The target is endoribonuclease YbeY from Francisellaceae.

Target sequence: MKRKLKMDNLNINFINDDEHPIPSQDLLLKCLQLVADKHHISHAEVNLNIVSNDEIQQINKQFRNKDKPTNIISFEFEKPQGLPDDIANDFLGDIVIAPAVLENEAKEQNKEINDHWQHIFIHGLLHLLGYDHQDDQEAEVMENLEIQLLAQLGIANPYIEQENQNGR

Starting minibinder sequence: MKRELFGEAELEYENGTILIIRLYKEKDTYVGYLEVQYPDKIAENLIARDTEESLEFKAKRVFKVFKHQKGFKSVKLPFDVFQ

Here is the predicted structure of the unmutated complex.
Amino acid sequence: MKRKLKMDNLNINFINDDEHPIPSQDLLLKCLQLVADKHHISHAEVNLNIVSNDEIQQINKQFRNKDKPTNIISFEFEKPQGLPDDIANDFLGDIVIAPAVLENEAKEQNKEINDHWQHIFIHGLLHLLGYDHQDDQEAEVMENLEIQLLAQLGIANPYIEQENQNGR
Amino acid sequence: MKRELFGEAELEYENGTILIIRLYKEKDTYVGYLEVQYPDKIAENLIARDTEESLEFKAKRVFKVFKHQKGFKSVKLPFDVFQ
Repeated sequence: MKRKLKMDNLNINFINDDEHPIPSQDLLLKCLQLVADKHHISHAEVNLNIVSNDEIQQINKQFRNKDKPTNIISFEFEKPQGLPDDIANDFLGDIVIAPAVLENEAKEQNKEINDHWQHIFIHGLLHLLGYDHQDDQEAEVMENLEIQLLAQLGIANPYIEQENQNGR
Repeated sequence: MKRELFGEAELEYENGTILIIRLYKEKDTYVGYLEVQYPDKIAENLIARDTEESLEFKAKRVFKVFKHQKGFKSVKLPFDVFQ
């Protein structure tokens, strides 16, 4: 069953058929609001797919050729030829998250689970907008933006406590 | 060479748009297309050419994307692949 959460013209379609535990929908909508405001986006829609570790592993294998679980995968929307403007006009794409991966990461990194969710979701939203981290310059741009947005949520810089940052 | 239709989903929108996903078996490969009809125009978009398992996986993702769009009205599923 599709659950639609709307704040003005910003929407997340929550797709969680197996009812995995996730943070409140308002917590995640705040992330979309901040990203949209930063980019002067007044209308946006995102599908958020909540899946198991096995499911995200299969998605990772089929689309990214990596046969292992991951925390998040973002699918930028490419409009099909012939699609009229009033279908998917505000659609940014799909985000797929495995909550169990996020829970393990938060435990291992000694982070509050909701803070970690907001960081990872913002990360995925920035990918939908075309940000990447293929080289050091792109990574710095994307990470600095994440830090700025997380600060507005009262969340500490998630990149400060990494001991071994060489080799990134 | 003969190709065999083995999967299809038809999605209708309130504005009259019809999206049709079609999956075909060819000799040694599988191919899927997304057809867009609106209103007097037809456009075809390649989904993938792949193994059966990978194509079905990718086509089901396309189906899910469009099923959750604003203005979605109804769906017809003449094949079991999308049920």

All structures and effects of edits described here are computed predictions, not measurements.

## Variant 1: V36L

Binder Val36, in strand 3, rests against target Gly82 and Leu83. Our calculations indicate that V36L strongly disfavors complex formation. Leucine touches the same residues, but binder Ala43 loses target Gln81, suggesting that the extra bulk displaces this target loop.

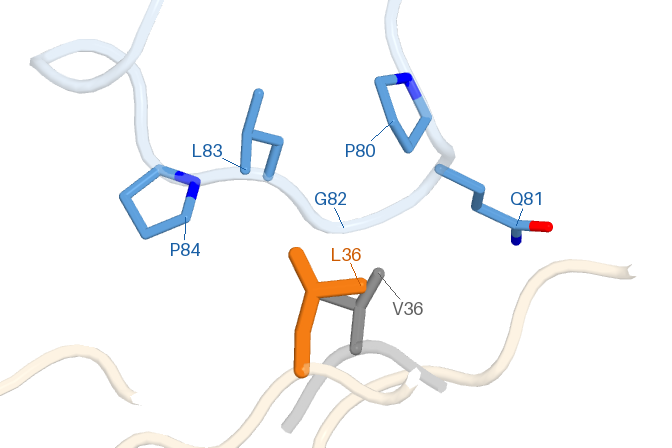
V36L beside target Pro80 to Pro84, with the old side chain gray, the new one orange and the target blue. Only one of the repeated predictions is pictured each time, with dashes for its possible hydrogen bonds; the text follows the consensus of the predictions, so the two can differ.

## Variant 2: A43V+F57T

Binder Ala43, in strand 4, touches target Gln81, while helical Phe57 lies across target Gln58, Ile59, Gln62 and Phe63. The predicted verdict on A43V+F57T is favorable, making it the incumbent, the best design so far. Val43 adds target Gly82, and Thr57 keeps only Gln62. Better loop packing or relief of crowding at the helix could explain the gain.

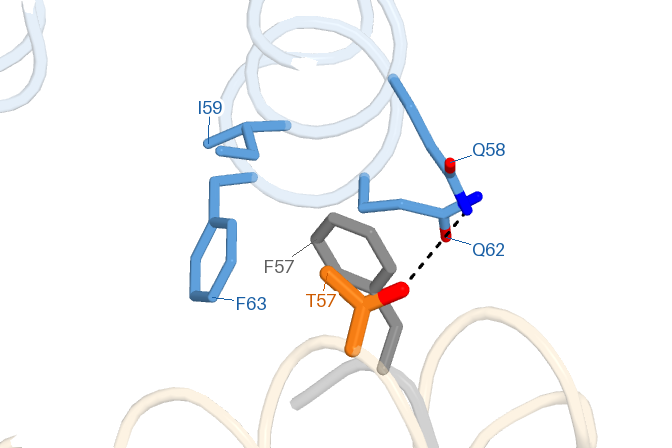
F57T beside target Gln58, Ile59, Gln62 and Phe63.

## Variant 3: N45M

In strand 4, binder Asn45 meets target Pro80 and Gln81 and hydrogen-bonds to the latter's backbone. N45M is predicted to bind far less strongly than the incumbent. The variant cannot be placed reliably, perhaps because methionine cannot supply that hydrogen bond.

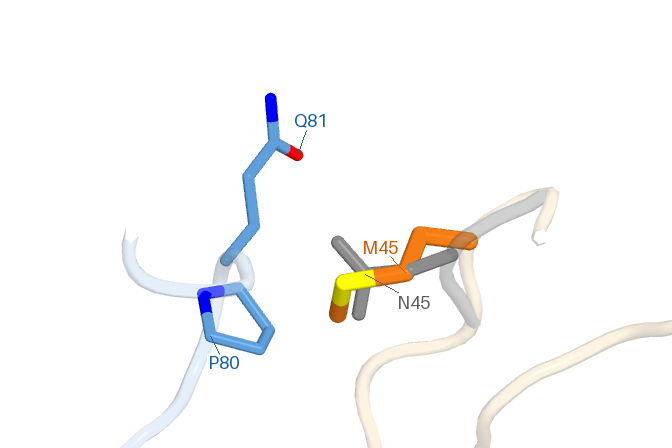
N45M overlaid on the earlier pose, near target Pro80 and Gln81.

## Variant 4: Y13Q+Y38F

Binder Tyr13, in strand 1, touches target Ile87, and loop residue Tyr38 touches target Pro84. In the predictions, Y13Q+Y38F falls far short of the incumbent. No dependable pose emerges to show whether losing the ring at 13 or the hydroxyl at 38 matters more.

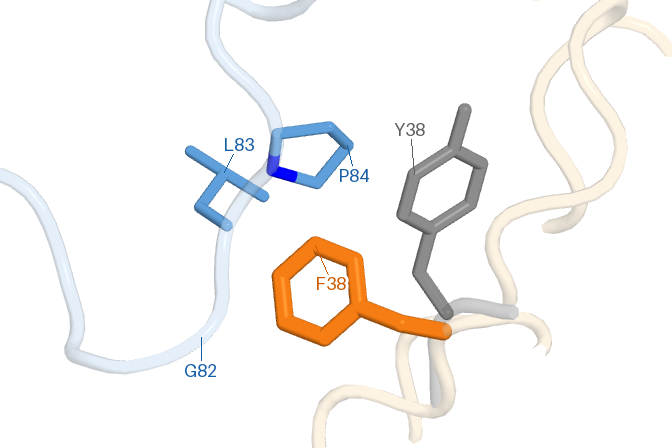
Y38F overlaid on the earlier pose, near target Gly82, Leu83 and Pro84.

## Variant 5: L19K+L34V

Binder Leu19 and Leu34, in strands 2 and 3, contact target Leu83 and Pro80, respectively. According to the model, L19K+L34V greatly decreases binding. The new contacts are uncertain, but adding charge and shortening a side chain could each spoil this nonpolar patch.

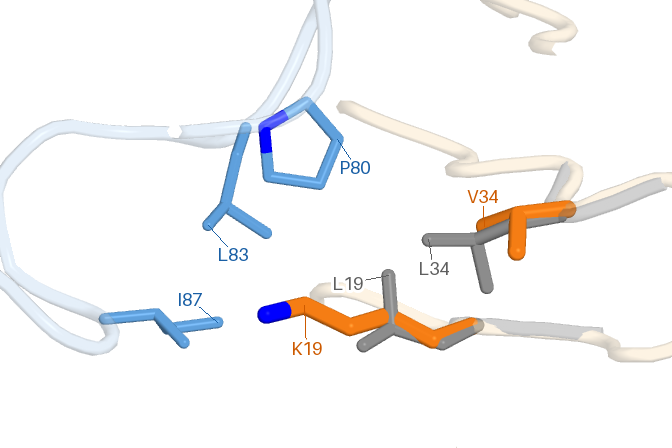
L19K+L34V overlaid on the earlier pose, near target Pro80, Leu83 and Ile87.

## Variant 6: F66R+H68F

On the binder helix, Phe66 nestles against target Phe77, Pro80 and Leu83. Nearby His68 touches target Ile15 and bonds through its own backbone to target Asn13. Calculations indicate that F66R+H68F heavily disfavors the complex. Its geometry is unresolved; arginine in a hydrophobic cluster is a plausible cause, though H68F may contribute.

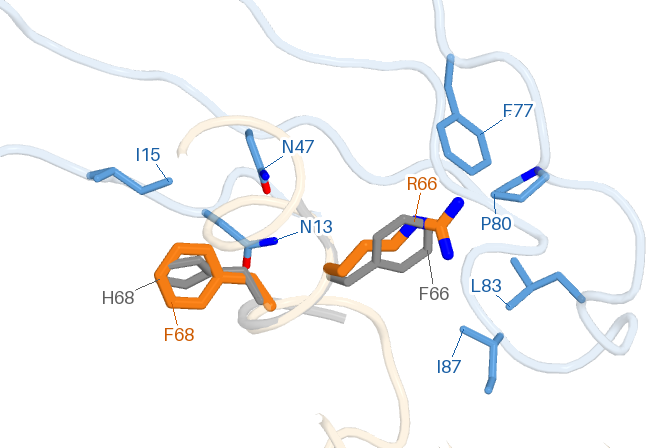
F66R+H68F overlaid on the earlier pose, near target Asn13, Ile15, Phe77, Pro80 and Leu83.

## Variant 7: N15H+K58F

Binder loop residue Asn15 hydrogen-bonds to target Asp86, and helical Lys58 leans on target Phe63. N15H+K58F is expected to bind much more weakly than the incumbent. Without a trustworthy pose, a broken hydrogen bond and an ill-fitting ring both remain guesses.

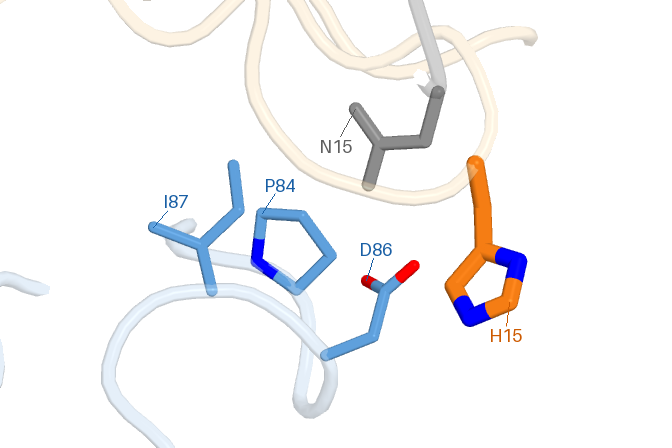
N15H overlaid on the earlier pose, near target Pro84, Asp86 and Ile87.

## Variant 8: Q69I

Binder Gln69, in the loop after the helix, touches target Ala88 and Phe91. Q69I outperforms the incumbent in the predictions and is carried forward. Isoleucine keeps both contacts and adds target Glu45, which also gains a hydrogen bond from the backbone of binder Lys70. Binder Asn15 now reaches target Ile87. A hydrophobic side chain of this size probably suits Ala88 and Phe91 better than an amide.

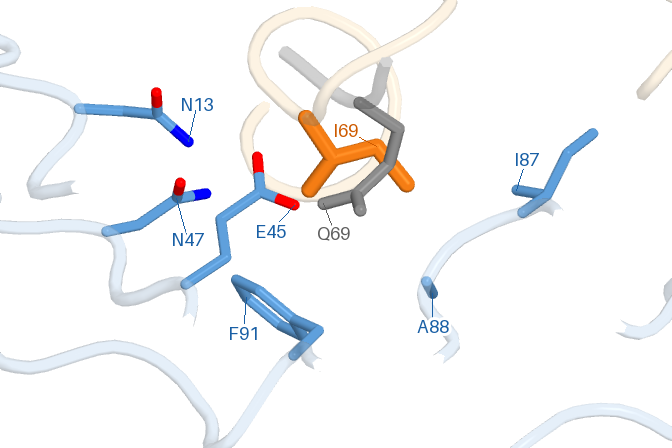
Q69I beside target Glu45, Ala88 and Phe91.

## Variant 9: R61F

On the binder helix, Arg61 lies against target Phe63 and Phe75 and forms a salt bridge with Asp94. According to the model, R61F increases binding, so it joins the incumbent.

Phe61 touches the same residues plus target Val96. Binder Lys64 gains target Ile15 and a salt bridge with Glu55, and the backbone of binder Val65 bonds to target Asn47. Meanwhile, binder Leu19 and Phe66 lose target Leu83, and binder Ile69 loses target Glu45. Filling this largely aromatic pocket seems worth more than the old salt bridge.

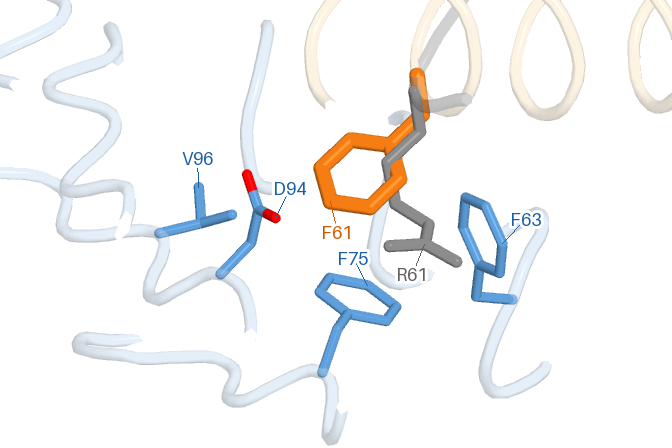
R61F among target Phe63, Phe75, Asp94 and Val96.

## Variant 10: E53Y+F61H

Binder Glu53, also helical, hydrogen-bonds to target Gln58, while Phe61 occupies the pocket just described. The computed verdict on E53Y+F61H is unfavorable. Tyr53 merely rests on Gln58, and binder Thr57 loses its own hydrogen bond to that residue. His61 keeps both target phenylalanines and bonds to Asp94 but loses Val96. Either poorer pocket filling or the lost Gln58 bonds could be responsible.

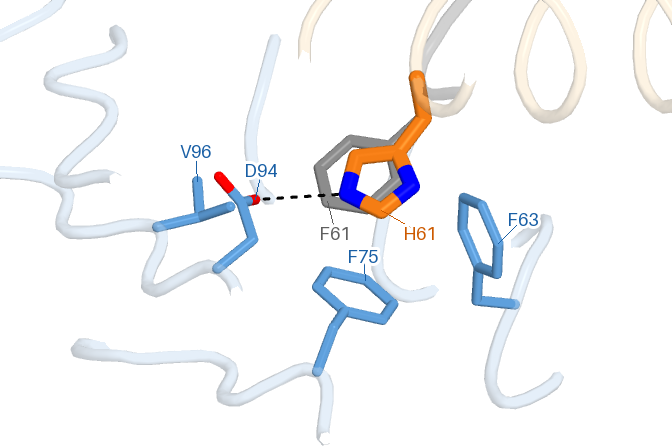
F61H among target Phe63, Phe75, Asp94 and Val96.

## Variant 11: K58S+I69V

Binder Lys58 contacts target Phe63, and binder Ile69 contacts target Ala88 and Phe91. K58S+I69V is predicted to bind far more weakly than the incumbent. Both smaller residues keep those partners, and Ser58 adds a hydrogen bond to target Gln62. Other contacts form too, but binder Tyr38 leaves target Pro84, and binder Glu53 and Thr57 lose their bonds to target Gln58. Shrinking either side chain may shift how the binder sits.

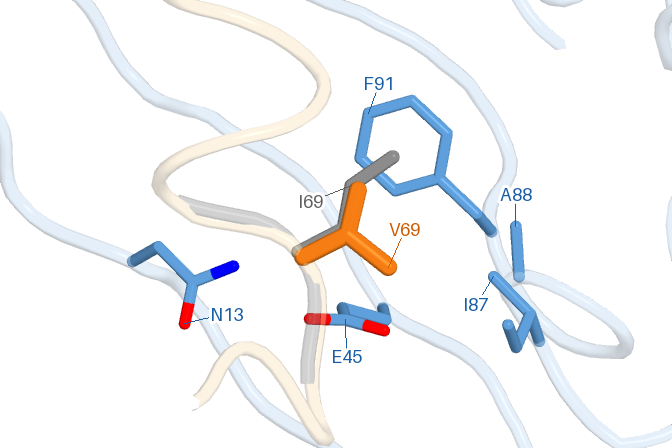
I69V beside target Glu45, Ala88 and Phe91.

## Variant 12: K41G+K70T

Both lysines lie in binder loops: Lys41 has no lasting target contact, and the Lys70 backbone bonds to target Glu45. K41G+K70T trails the incumbent by a wide predicted margin. Gly41 still lacks a steady partner, and Thr70 adds a side-chain bond to Glu45. However, binder Asn15 loses target Ile87, and binder Lys64 loses target Ile15 and Glu55. A looser loop or less positive charge facing an acidic site might be the cause.

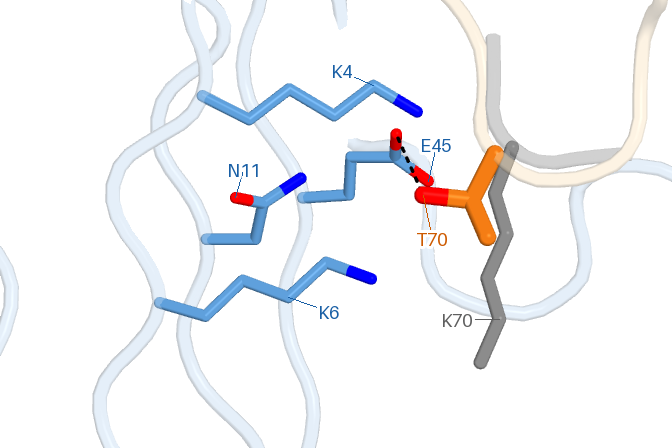
K70T beside target Lys4, Lys6, Asn11 and Glu45.

## Variant 13: T57R

Binder Thr57 hydrogen-bonds to target Gln58 and touches Gln62. In the model, T57R decreases binding. Arginine keeps only Gln62, while binder Glu53, Phe61 and Lys64 lose their links to target Gln58, Val96 and Glu55, respectively. Together with variant 2, this suggests that a small residue fits best against the target helix.

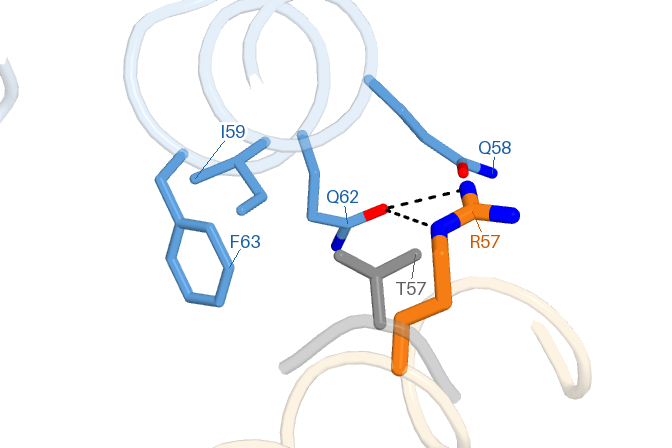
T57R beside target Gln58, Ile59, Gln62 and Phe63.

## Variant 14: Y38F

Binder Tyr38, which sits against target Pro84, now changes alone. Our calculations indicate that Y38F is roughly neutral, and the incumbent stays. The ring still meets Pro84, so the hydroxyl appears dispensable. This points to Y13Q as the problem in variant 4, although the background has since changed.

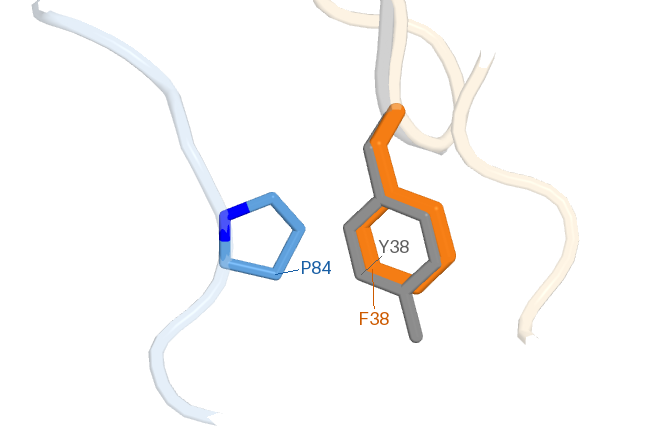
Y38F beside target Pro84.

## Variant 15: V43S

Binder Val43 touches target Gln81 and Gly82. The predicted verdict on V43S is about neutral, and valine is retained. Serine keeps only Gln81, so the Gly82 contact seems to matter little, hinting that F57T drove the gain in variant 2.

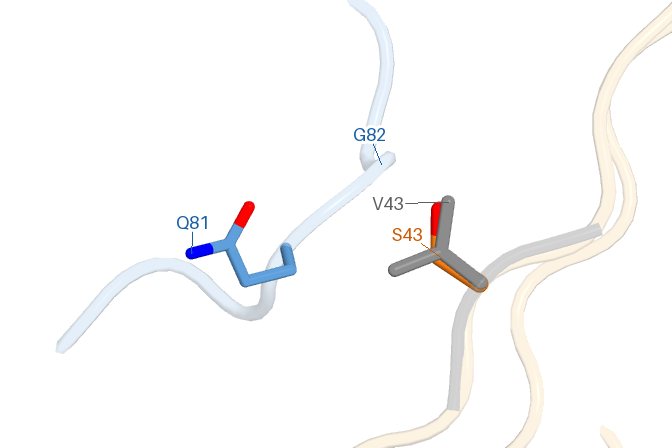
V43S beside target Gln81 and Gly82.

## What the target wants

The best design carries A43V+F57T+R61F+Q69I and is predicted to bind far better than the start, with a confidently modelled interface.

Final sequence: MKRELFGEAELEYENGTILIIRLYKEKDTYVGYLEVQYPDKIVENLIARDTEESLETKAKFVFKVFKHIKGFKSVKLPFDVFQ

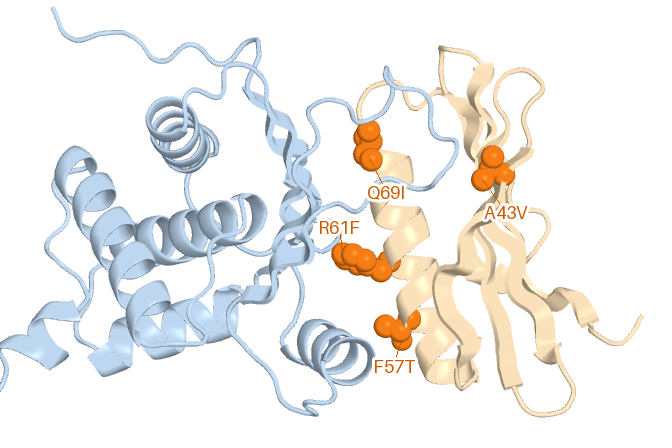
The final complex, with the target pale blue, the binder pale orange and changed side chains as orange spheres.

The predictions most clearly favor phenylalanine at binder position 61, against target Phe63, Phe75 and Val96, and isoleucine at 69, against target Ala88 and Phe91. Facing target Gln58, they appear to prefer a small hydrogen-bonding residue at binder position 57, alongside Glu53.

Along the target loop from Pro80 to Ile87, they favor the binder's compact Val36 and hydrogen-bonding Asn45. Binder position 38 accepts tyrosine or phenylalanine, and 43 accepts valine or serine. Paired edits give weaker grounds for keeping binder Tyr13, Asn15, Leu19, Leu34, Phe66, His68 and the lysines at 41, 58 and 70.

The predictions argue against extra bulk at binder positions 36 and 57 and, more tentatively, against putting charge into nonpolar patches or trading hydrophobic packing for a new hydrogen bond.